# Reshaping a nanobody against a PemK/MazF family toxin

The target is a PemK/MazF family toxin from a type II toxin-antitoxin system of Methanomicrobiales. Its site is built mostly of strands and loops, including the N-terminal segment, and mixes hydrophobic side chains with charged groups and exposed backbone.

Target sequence: MCGRSTHTEGWRMTEPAQGSIILVDFSYSNQSQSKVRPALVVSNSRYNRISRDVIVMKITSRKPKMMAVGLTNADLSTGSLDHSSFVQADGIYALEKDLICDTIGIVNAAKMREIQNLVSELFSPDSE

Starting nanobody (VHH), 121 residues: QVQLVESGGGLVQAGGSLRLSCTASGYISSIYILAWYRQAPGKERELVAAILNSGGTKYADSVKGRFTISRDNTKNTVSLQMDSLKPEDTAVYYCNAEKAGYDDYPNEEFWGQGTQVTVSS

Co-folded model of the target and the binder:
């Protein structure tokens, strides 16, 4: 569905909240691979309201070599995933809201704090 | 692994109503996009309506205002309420479920066997 539209008329979506698992539609790619990918919204509601973008982290089915945070249905306050997944906490990017196809779940506060702690460590100043 | 079974098709007079239902044999999670397609004789299969987990909907122009799609994830169902039916709505209607993919998991797509809807003038 997300990857089947040939026109720019998109789905109507509500403003994504921090902790939302979203589906991102790259259907206009010339690739034969899957055109829809999950991502985690990590930007807060103030940023999300003002910006054309949200800040997200990549979600993958393979464990990244580093900065991997496991994500299972027990970590969701709403919704479900069909596969054990990983948040790649260093896989941070800005995403135009128009590319958001759907919201499929919300990560609970405990898991979000775990992710935030890893990012804080990643960005900590070098000692010396 | 998902099997889809449609019901509710049949013969109806123009101006009448039908409600199609589709039940999945397996679990329908939040990552599924659910839809109804139709195919009239001699024509290509076309999207009728689709619904996202979040409740977002999309309709073919020819059915807007007359048809309503809905889903219930707890019952693994998607439904199509068809009102003000016209002879041109005559077709086989197919339930469709598309599972969103990841890098390691391609999109998967499942189809029902179809149910005939016939609208007589």
């Amino acid at each position: 569905m997300c990857g089947r539209s040939t026109h720019t008329e998109g789905w109507r979506m509500t403003e994504p909240a921090q902790g939302s698992i979203i589906l991102v539609d790259f259907s206009y790619s010339n690739q034969s691979q899957s055109k829809v990918r999950p991502a985690l919204v990590v930007s807060n509601s103030r940023y999300n309201r003002i910006s054309r973008d949200v800040i997200v982290m990549k979600i993958t089915s393979r464990k990244p070599k580093m900065m991997a945070v496991g994500l299972t249905n027990a970590d969701l306050s709403t919704g479900s995933l069909d596969h054990s997944s990983f948040v790649q906490a260093d896989g941070i990017y800005a995403l135009e809201k128009d590319l958001i196809c759907d919201t499929i779940g919300i990560v609970n506060a405990a898991k979000m704090r775990e992710i935030q702690n890893l990012v804080s460590e990643l960005f900590s100043p070098d000692s010396e | 692994q998902v099997q889809l079974v449609e019901s509710g098709g049949g013969l109806v007079q123009a101006g009448g109503s039908l409600r199609l239902s589709c039940t999945a044999s397996g679990y329908i999670s939040s990552i599924y996009i659910l839809a109804w397609y139709r195919q009239a004789p001699g024509k290509e299969r076309e999207l009728v309506a689709a619904i996202l987990n979040s409740g977002g909907t999309k309709y073919a122009d020819s059915v807007k205002g007359r048809f309503t799609i809905s889903r219930d994830n707890t019952k693994n169902t998607v439904s199509l309420q068809m009102d003000s039916l016209k002879p041109e709505d005559t077709a086989v209607y197919y339930c469709n479920a598309e599972k969103a993919g990841y890098d390691d998991y391609p999109n998967e797509e499942f189809w029902g066997q179809g149910t005939q809807v016939t609208v007589s003038s």

All structures and binding changes here are computed predictions, not experimental observations. Numbering runs sequentially along each chain rather than following an antibody scheme. Each design is made from the running best, initially the starting nanobody, and compared with it.

## Gly101Leu

Gly101Leu, in the binder's CDR3, is predicted to be deleterious. The glycine lies lightly against target Val36, Arg37 and Pro38, and with leucine the complex cannot be modelled reliably. There may be too little room for a side chain, or the loop may need glycine's backbone freedom.

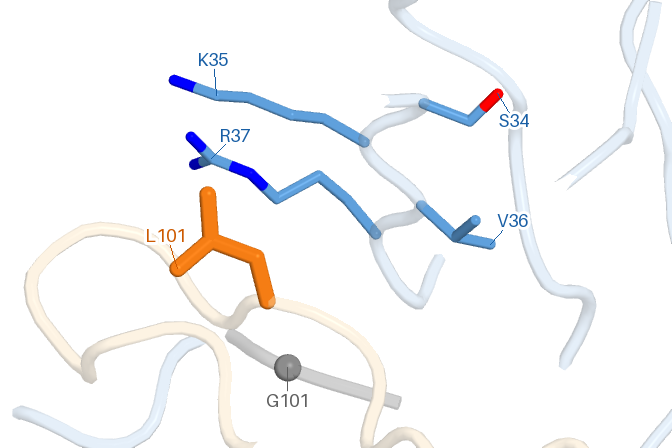
Gly101Leu beside target Ser34, Lys35, Val36 and Arg37, with the old side chain gray, the new one orange and target residues blue. Each close-up shows one of several predicted models, with close polar atoms joined by dashes; only those that persist from model to model count as bonds in the text.

## Leu52Tyr + Tyr102Trp + Asp103Leu

Leu52Tyr + Tyr102Trp + Asp103Leu ranks lower. In CDR2, Leu52 rests on target Trp11 and Asp102. In CDR3, Tyr102 lies against target Pro38, Thr60, Ser61 and His83 and hydrogen-bonds to Ser85, while binder Asp103 forms a salt bridge with target Lys58. Leucine cannot keep that bridge, but without a dependable structure the loss cannot be apportioned.

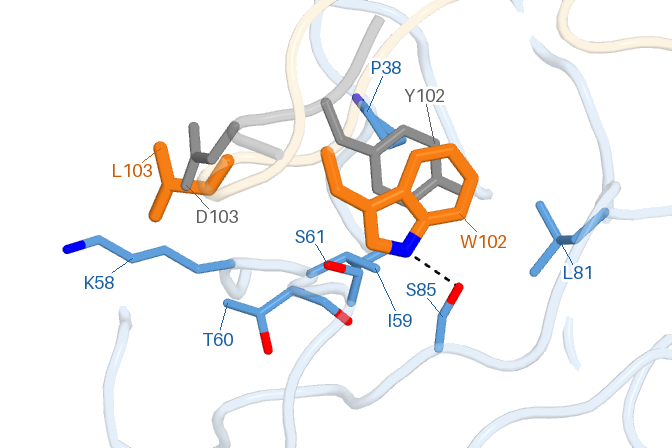
Tyr102Trp and Asp103Leu with target Pro38, Lys58, Thr60, Ser61 and Ser85.

## Ser30Ile + Tyr32Glu + Leu52Ala

Ser30Ile + Tyr32Glu + Leu52Ala gives a predicted loss, and its placement is uncertain. CDR1's Ser30 hydrogen-bonds to the backbone of target Ser80 and Ile104, using a hydroxyl that isoleucine lacks. Binder Tyr32 grazes target Asp82, so glutamate there could be repelled, and alanine shortens the side chain facing target Trp11.

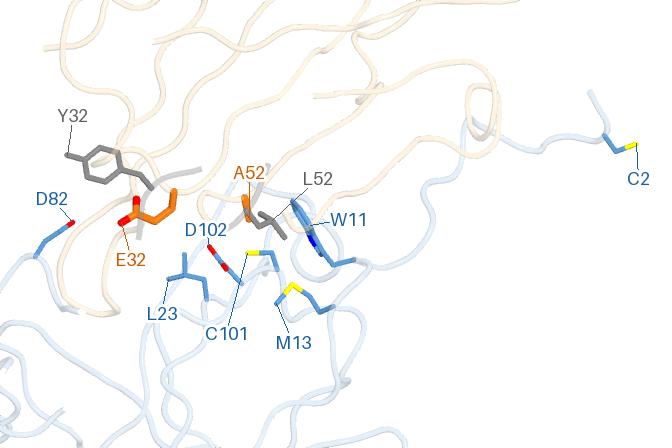
Leu52Ala and Tyr32Glu with target Trp11, Asp82 and Asp102.

## Ala35Trp + Leu52His + Lys99Thr

Ala35Trp + Leu52His + Lys99Thr is predicted to be severely damaging. Threonine removes the charge with which CDR3's Lys99 pairs with target Asp82, and probably its hydrogen bond to target His83. Tryptophan may be crowded where CDR1's Ala35 meets target Met1, and histidine makes binder position 52 more polar. No trustworthy pose emerges to separate these possibilities.

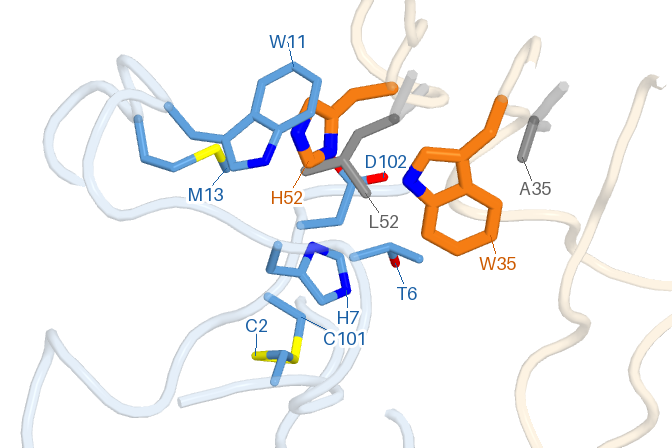
Leu52His and Ala35Trp with target Cys2, Trp11 and Asp102.

## Asp103Glu

On its own, Asp103Glu is predicted to be neutral. Both acids reach from CDR3 to form a salt bridge with target Lys58, suggesting that the pairing can absorb an extra methylene without profiting from it. The running best keeps aspartate.

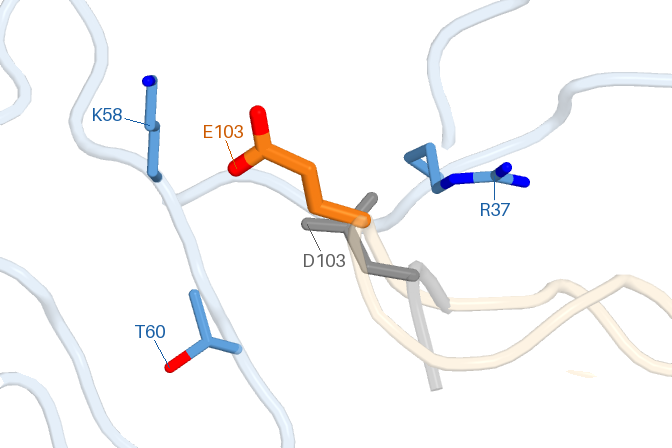
Asp103Glu with target Arg37, Lys58 and Thr60.

## Thr57Leu + Lys99Arg + Gly101Lys

Thr57Leu + Lys99Arg + Gly101Lys ranks lower and yields no convincing complex. CDR2's Thr57 only brushes target Trp11. Arginine preserves the charge facing target Asp82 but changes its geometry, and lysine puts a long side chain at binder position 101. Given Gly101Leu, losing the glycine is a reasonable suspect.

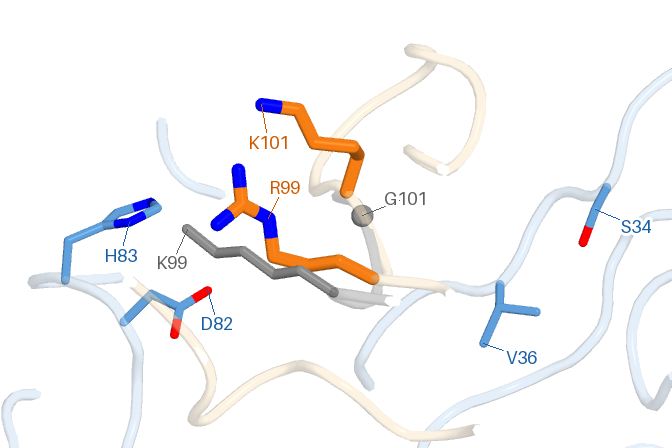
Gly101Lys and Lys99Arg with target Ser34, Val36, Asp82 and His83.

## Tyr32Asp + Ala50Asn + Leu52Asn

For Tyr32Asp + Ala50Asn + Leu52Asn, the result is a predicted loss. Binder Ala50 and Leu52 offer nonpolar surfaces to target Met1 and Trp11, respectively, which asparagines may match less well. The new aspartate could also face target Asp82. The variant's pose is too uncertain to check either idea.

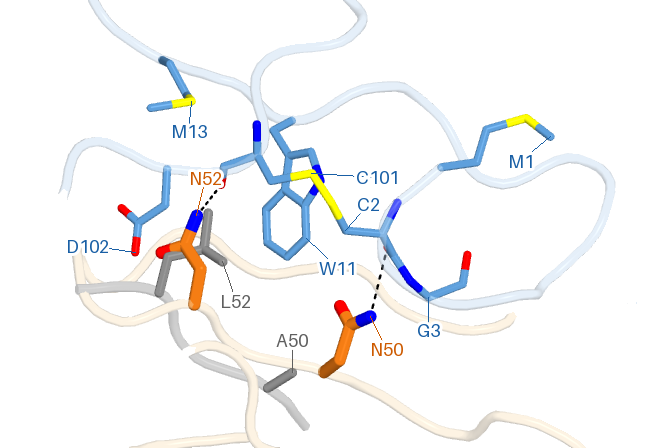
Leu52Asn and Ala50Asn with target Met1, Cys2, Trp11 and Asp102.

## Ile31Phe

Ile31Phe brings a large predicted gain and becomes the running best. This CDR1 isoleucine contacts target Asp82 and Ile104; phenylalanine keeps those contacts and also reaches target Leu23, Pro38 and Leu81. The ring appears to cover a hydrophobic patch that isoleucine is too short to span. With nothing else substituted, the credit belongs to this position.

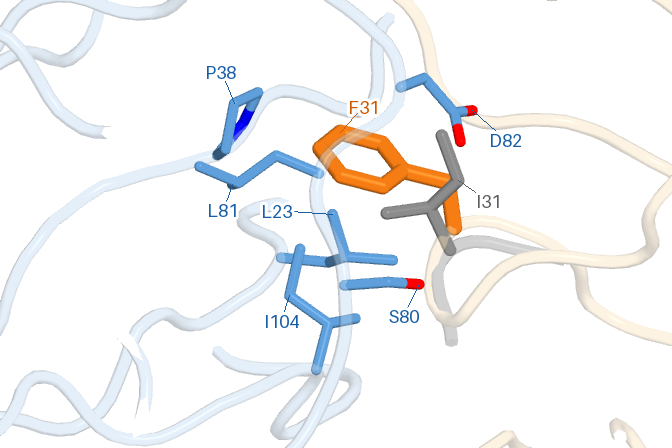
Ile31Phe with target Leu23, Pro38, Leu81, Asp82 and Ile104.

## Ile51Val + Gly56Ser + Gly101Pro

Ile51Val + Gly56Ser + Gly101Pro ranks far lower than the Phe31 design. CDR2's Ile51 and Gly56 merely skim target Trp11, but in the running best Gly101 makes a backbone-to-backbone hydrogen bond with target Val36. Proline has no amide hydrogen and restricts the backbone, so it plausibly disrupts this arrangement, although the variant cannot be placed with confidence.

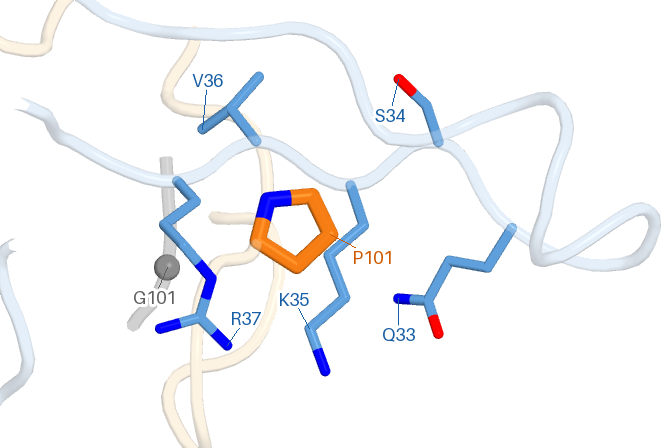
Gly101Pro with the target stretch from Gln33 to Arg37.

## Ser30Leu + Ser54Thr + Asp103Leu

Ser30Leu + Ser54Thr + Asp103Leu is predicted to be strongly deleterious, leaving the binding mode unresolved. Binder Ser30 again loses the hydroxyl that engages the target backbone. Threonine adds a branch where CDR2's Ser54 hydrogen-bonds to target Asp102. Binder Asp103 now simply rests against target Thr60, so a broken salt bridge is not an evident explanation here.

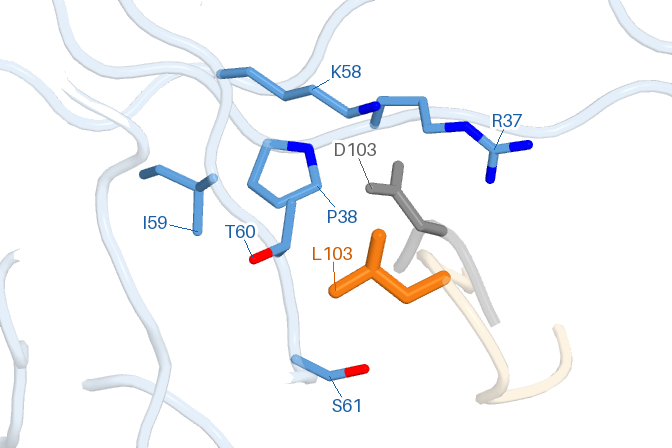
Asp103Leu with target Arg37, Lys58, Thr60 and Ser61.

## Phe31Trp + Ile33Arg + Tyr102Trp

Phe31Trp + Ile33Arg + Tyr102Trp is predicted to be advantageous, and all three substitutions are carried forward. Binder Trp31 stays on the hydrophobic patch, trading contact with target Leu81 for a hydrogen bond to the Ser80 backbone. Binder Trp102 gives up the bond to target Ser85 but reaches Ile59, and neighbouring binder Asp103 gains a salt bridge with target Arg37.

In CDR1, Arg33 loses isoleucine's contacts with target Met1 and Cys2 and scarcely meets Trp11. The larger rings may outweigh that loss, but none of these changes is isolated.

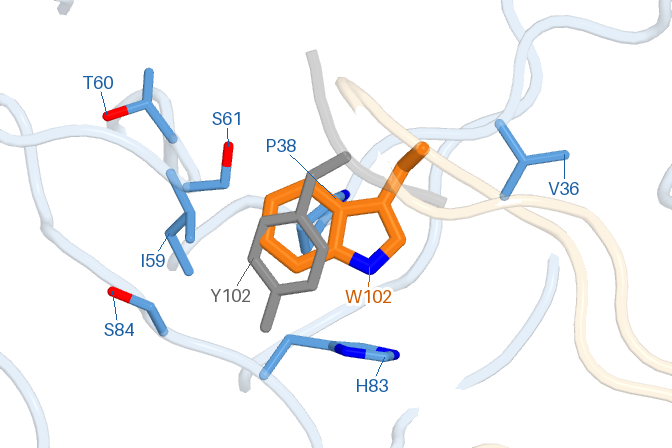
Tyr102Trp with target Pro38, Ile59, Thr60, Ser61 and His83.

## Leu52Arg + Asn53Tyr + Tyr105Ala

Leu52Arg + Asn53Tyr + Tyr105Ala ranks lower. Binder Arg52 retains leucine's contacts and adds target Cys101, but binder Tyr53 loses asparagine's hydrogen bonds to target Asp102 and Thr103. In CDR3, Ala105 abandons tyrosine's packing against target Ser61 and His83 and its bond to the Ser84 backbone. The salt bridge to target Arg37 also disappears. Together, these losses probably outweigh the added contact.

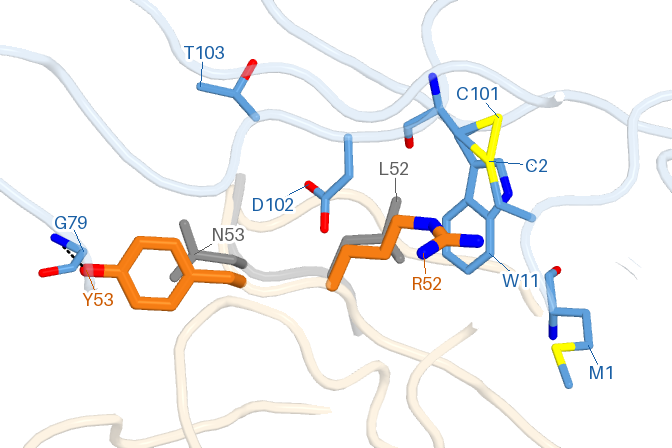
Leu52Arg and Asn53Tyr with target Trp11, Cys101, Asp102 and Thr103.

## Trp31Tyr + Asn53Leu + Asn107Ala

Trp31Tyr + Asn53Leu + Asn107Ala produces a large predicted loss, with no reliable model of the complex. Tyrosine remains aromatic but may bring its hydroxyl into the hydrophobic patch. Leucine cannot reproduce binder Asn53's side-chain bond to the backbone of target Thr103. CDR3's Asn107 has only glancing contact with target Arg4, making it a less obvious cause.

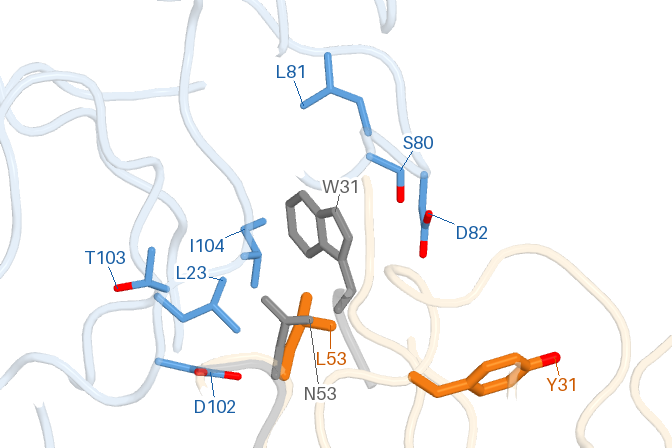
Trp31Tyr and Asn53Leu, superimposed on the earlier design's pose, with target Leu23, Asp82, Asp102, Thr103 and Ile104.

## Tyr27Phe + Leu52Ala + Ser54Ala

Tyr27Phe + Leu52Ala + Ser54Ala is predicted to be tolerated, ranking about level, and is not kept. Either ring at CDR1 position 27 just grazes target Ser80. Binder Ala52 still meets target Trp11 and Asp102. Binder Ala54 loses the hydroxyl's bond to target Asp102 but keeps the backbone one and contacts Thr103. A new salt bridge between binder Lys64 and target Glu9 may provide some compensation.

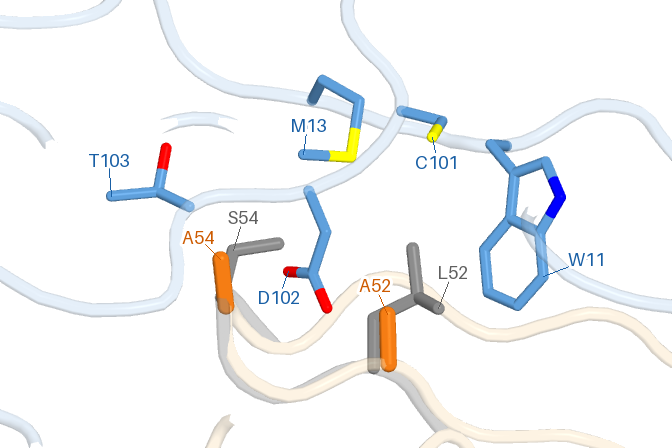
Leu52Ala and Ser54Ala with target Trp11, Asp102 and Thr103.

## Trp31Phe + Glu98Phe + Tyr105His

Trp31Phe + Glu98Phe + Tyr105His ranks higher and takes over as the running best. Binder Phe31 recovers target Leu81 while surrendering the bond to Ser80. Binder His105 stays against target Ser61 and His83, now hydrogen-bonding to His83 instead of the Ser84 backbone, as binder Lys99 loses its own bond to that histidine. CDR3's Phe98 only brushes target Met1, where glutamate brushed Arg4, so contacts say little about its role. Elsewhere, binder Tyr27 gains hydrogen bonds to target Asn73 and the Leu81 backbone. CDR1 may be better seated, but the gain belongs to the combination.

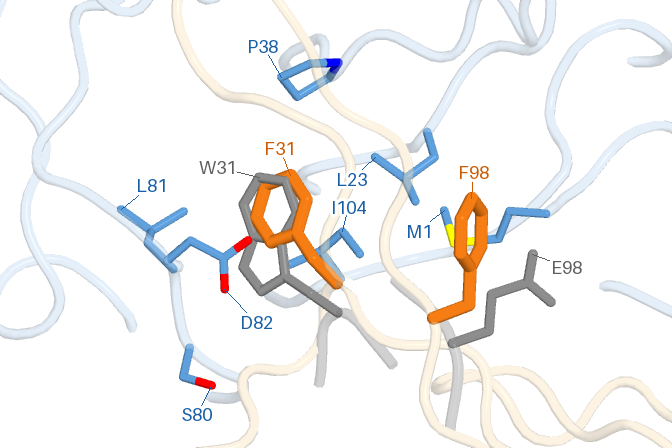
Trp31Phe and Glu98Phe with target Met1, Leu23, Pro38, Leu81 and Ile104.

## Ile31Phe + Ile33Arg + Glu98Phe + Tyr102Trp + Tyr105His

The best design overall carries these five substitutions and ranks far higher than the start, with a predicted interface of moderate confidence.

Final sequence: QVQLVESGGGLVQAGGSLRLSCTASGYISSFYRLAWYRQAPGKERELVAAILNSGGTKYADSVKGRFTISRDNTKNTVSLQMDSLKPEDTAVYYCNAFKAGWDDHPNEEFWGQGTQVTVSS

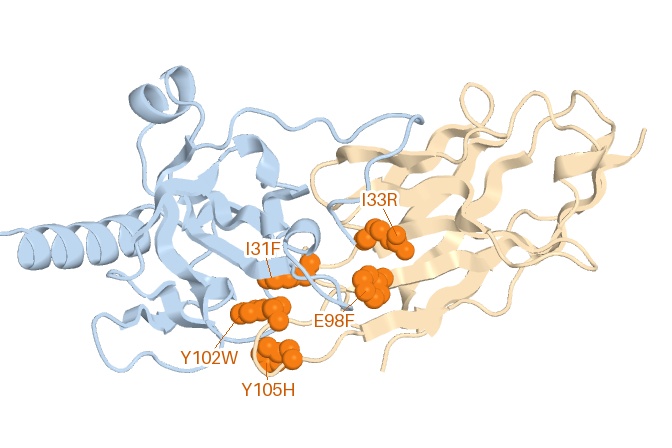
The whole final complex, with the target pale blue, the binder pale orange and side chains that differ from the start as orange spheres.

## What this target wants from a binder

Most clearly, the predictions favor a hydrophobic aromatic at binder position 31, against target Leu23, Pro38 and Ile104. Phenylalanine has direct support, tryptophan appears in an improved combination, and tyrosine only in a much poorer one. In CDR3, they favor rings at 102 and 105 around target Ser61, although the evidence for tryptophan and histidine comes from combinations. Binder Arg33 and Phe98 have no established benefit of their own, and the arginine ends up near the like-charged target Arg4.

Around this packing, the favored designs keep polar partners: Ser30 and Asn53 for the target backbone, Lys99 for target Asp82, and acids at 103 and 104 for target Arg37 and Arg62. Binder positions 52 and 54 seem less demanding, accepting alanine in one combination.

The predictions argue against replacing binder Gly101. More tentatively, since these substitutions never come alone, they disfavor bulky hydrophobic residues at binder positions 30 and 53, an acid at 32, replacement of Lys99, leucine at 103 and removal of the ring at 105.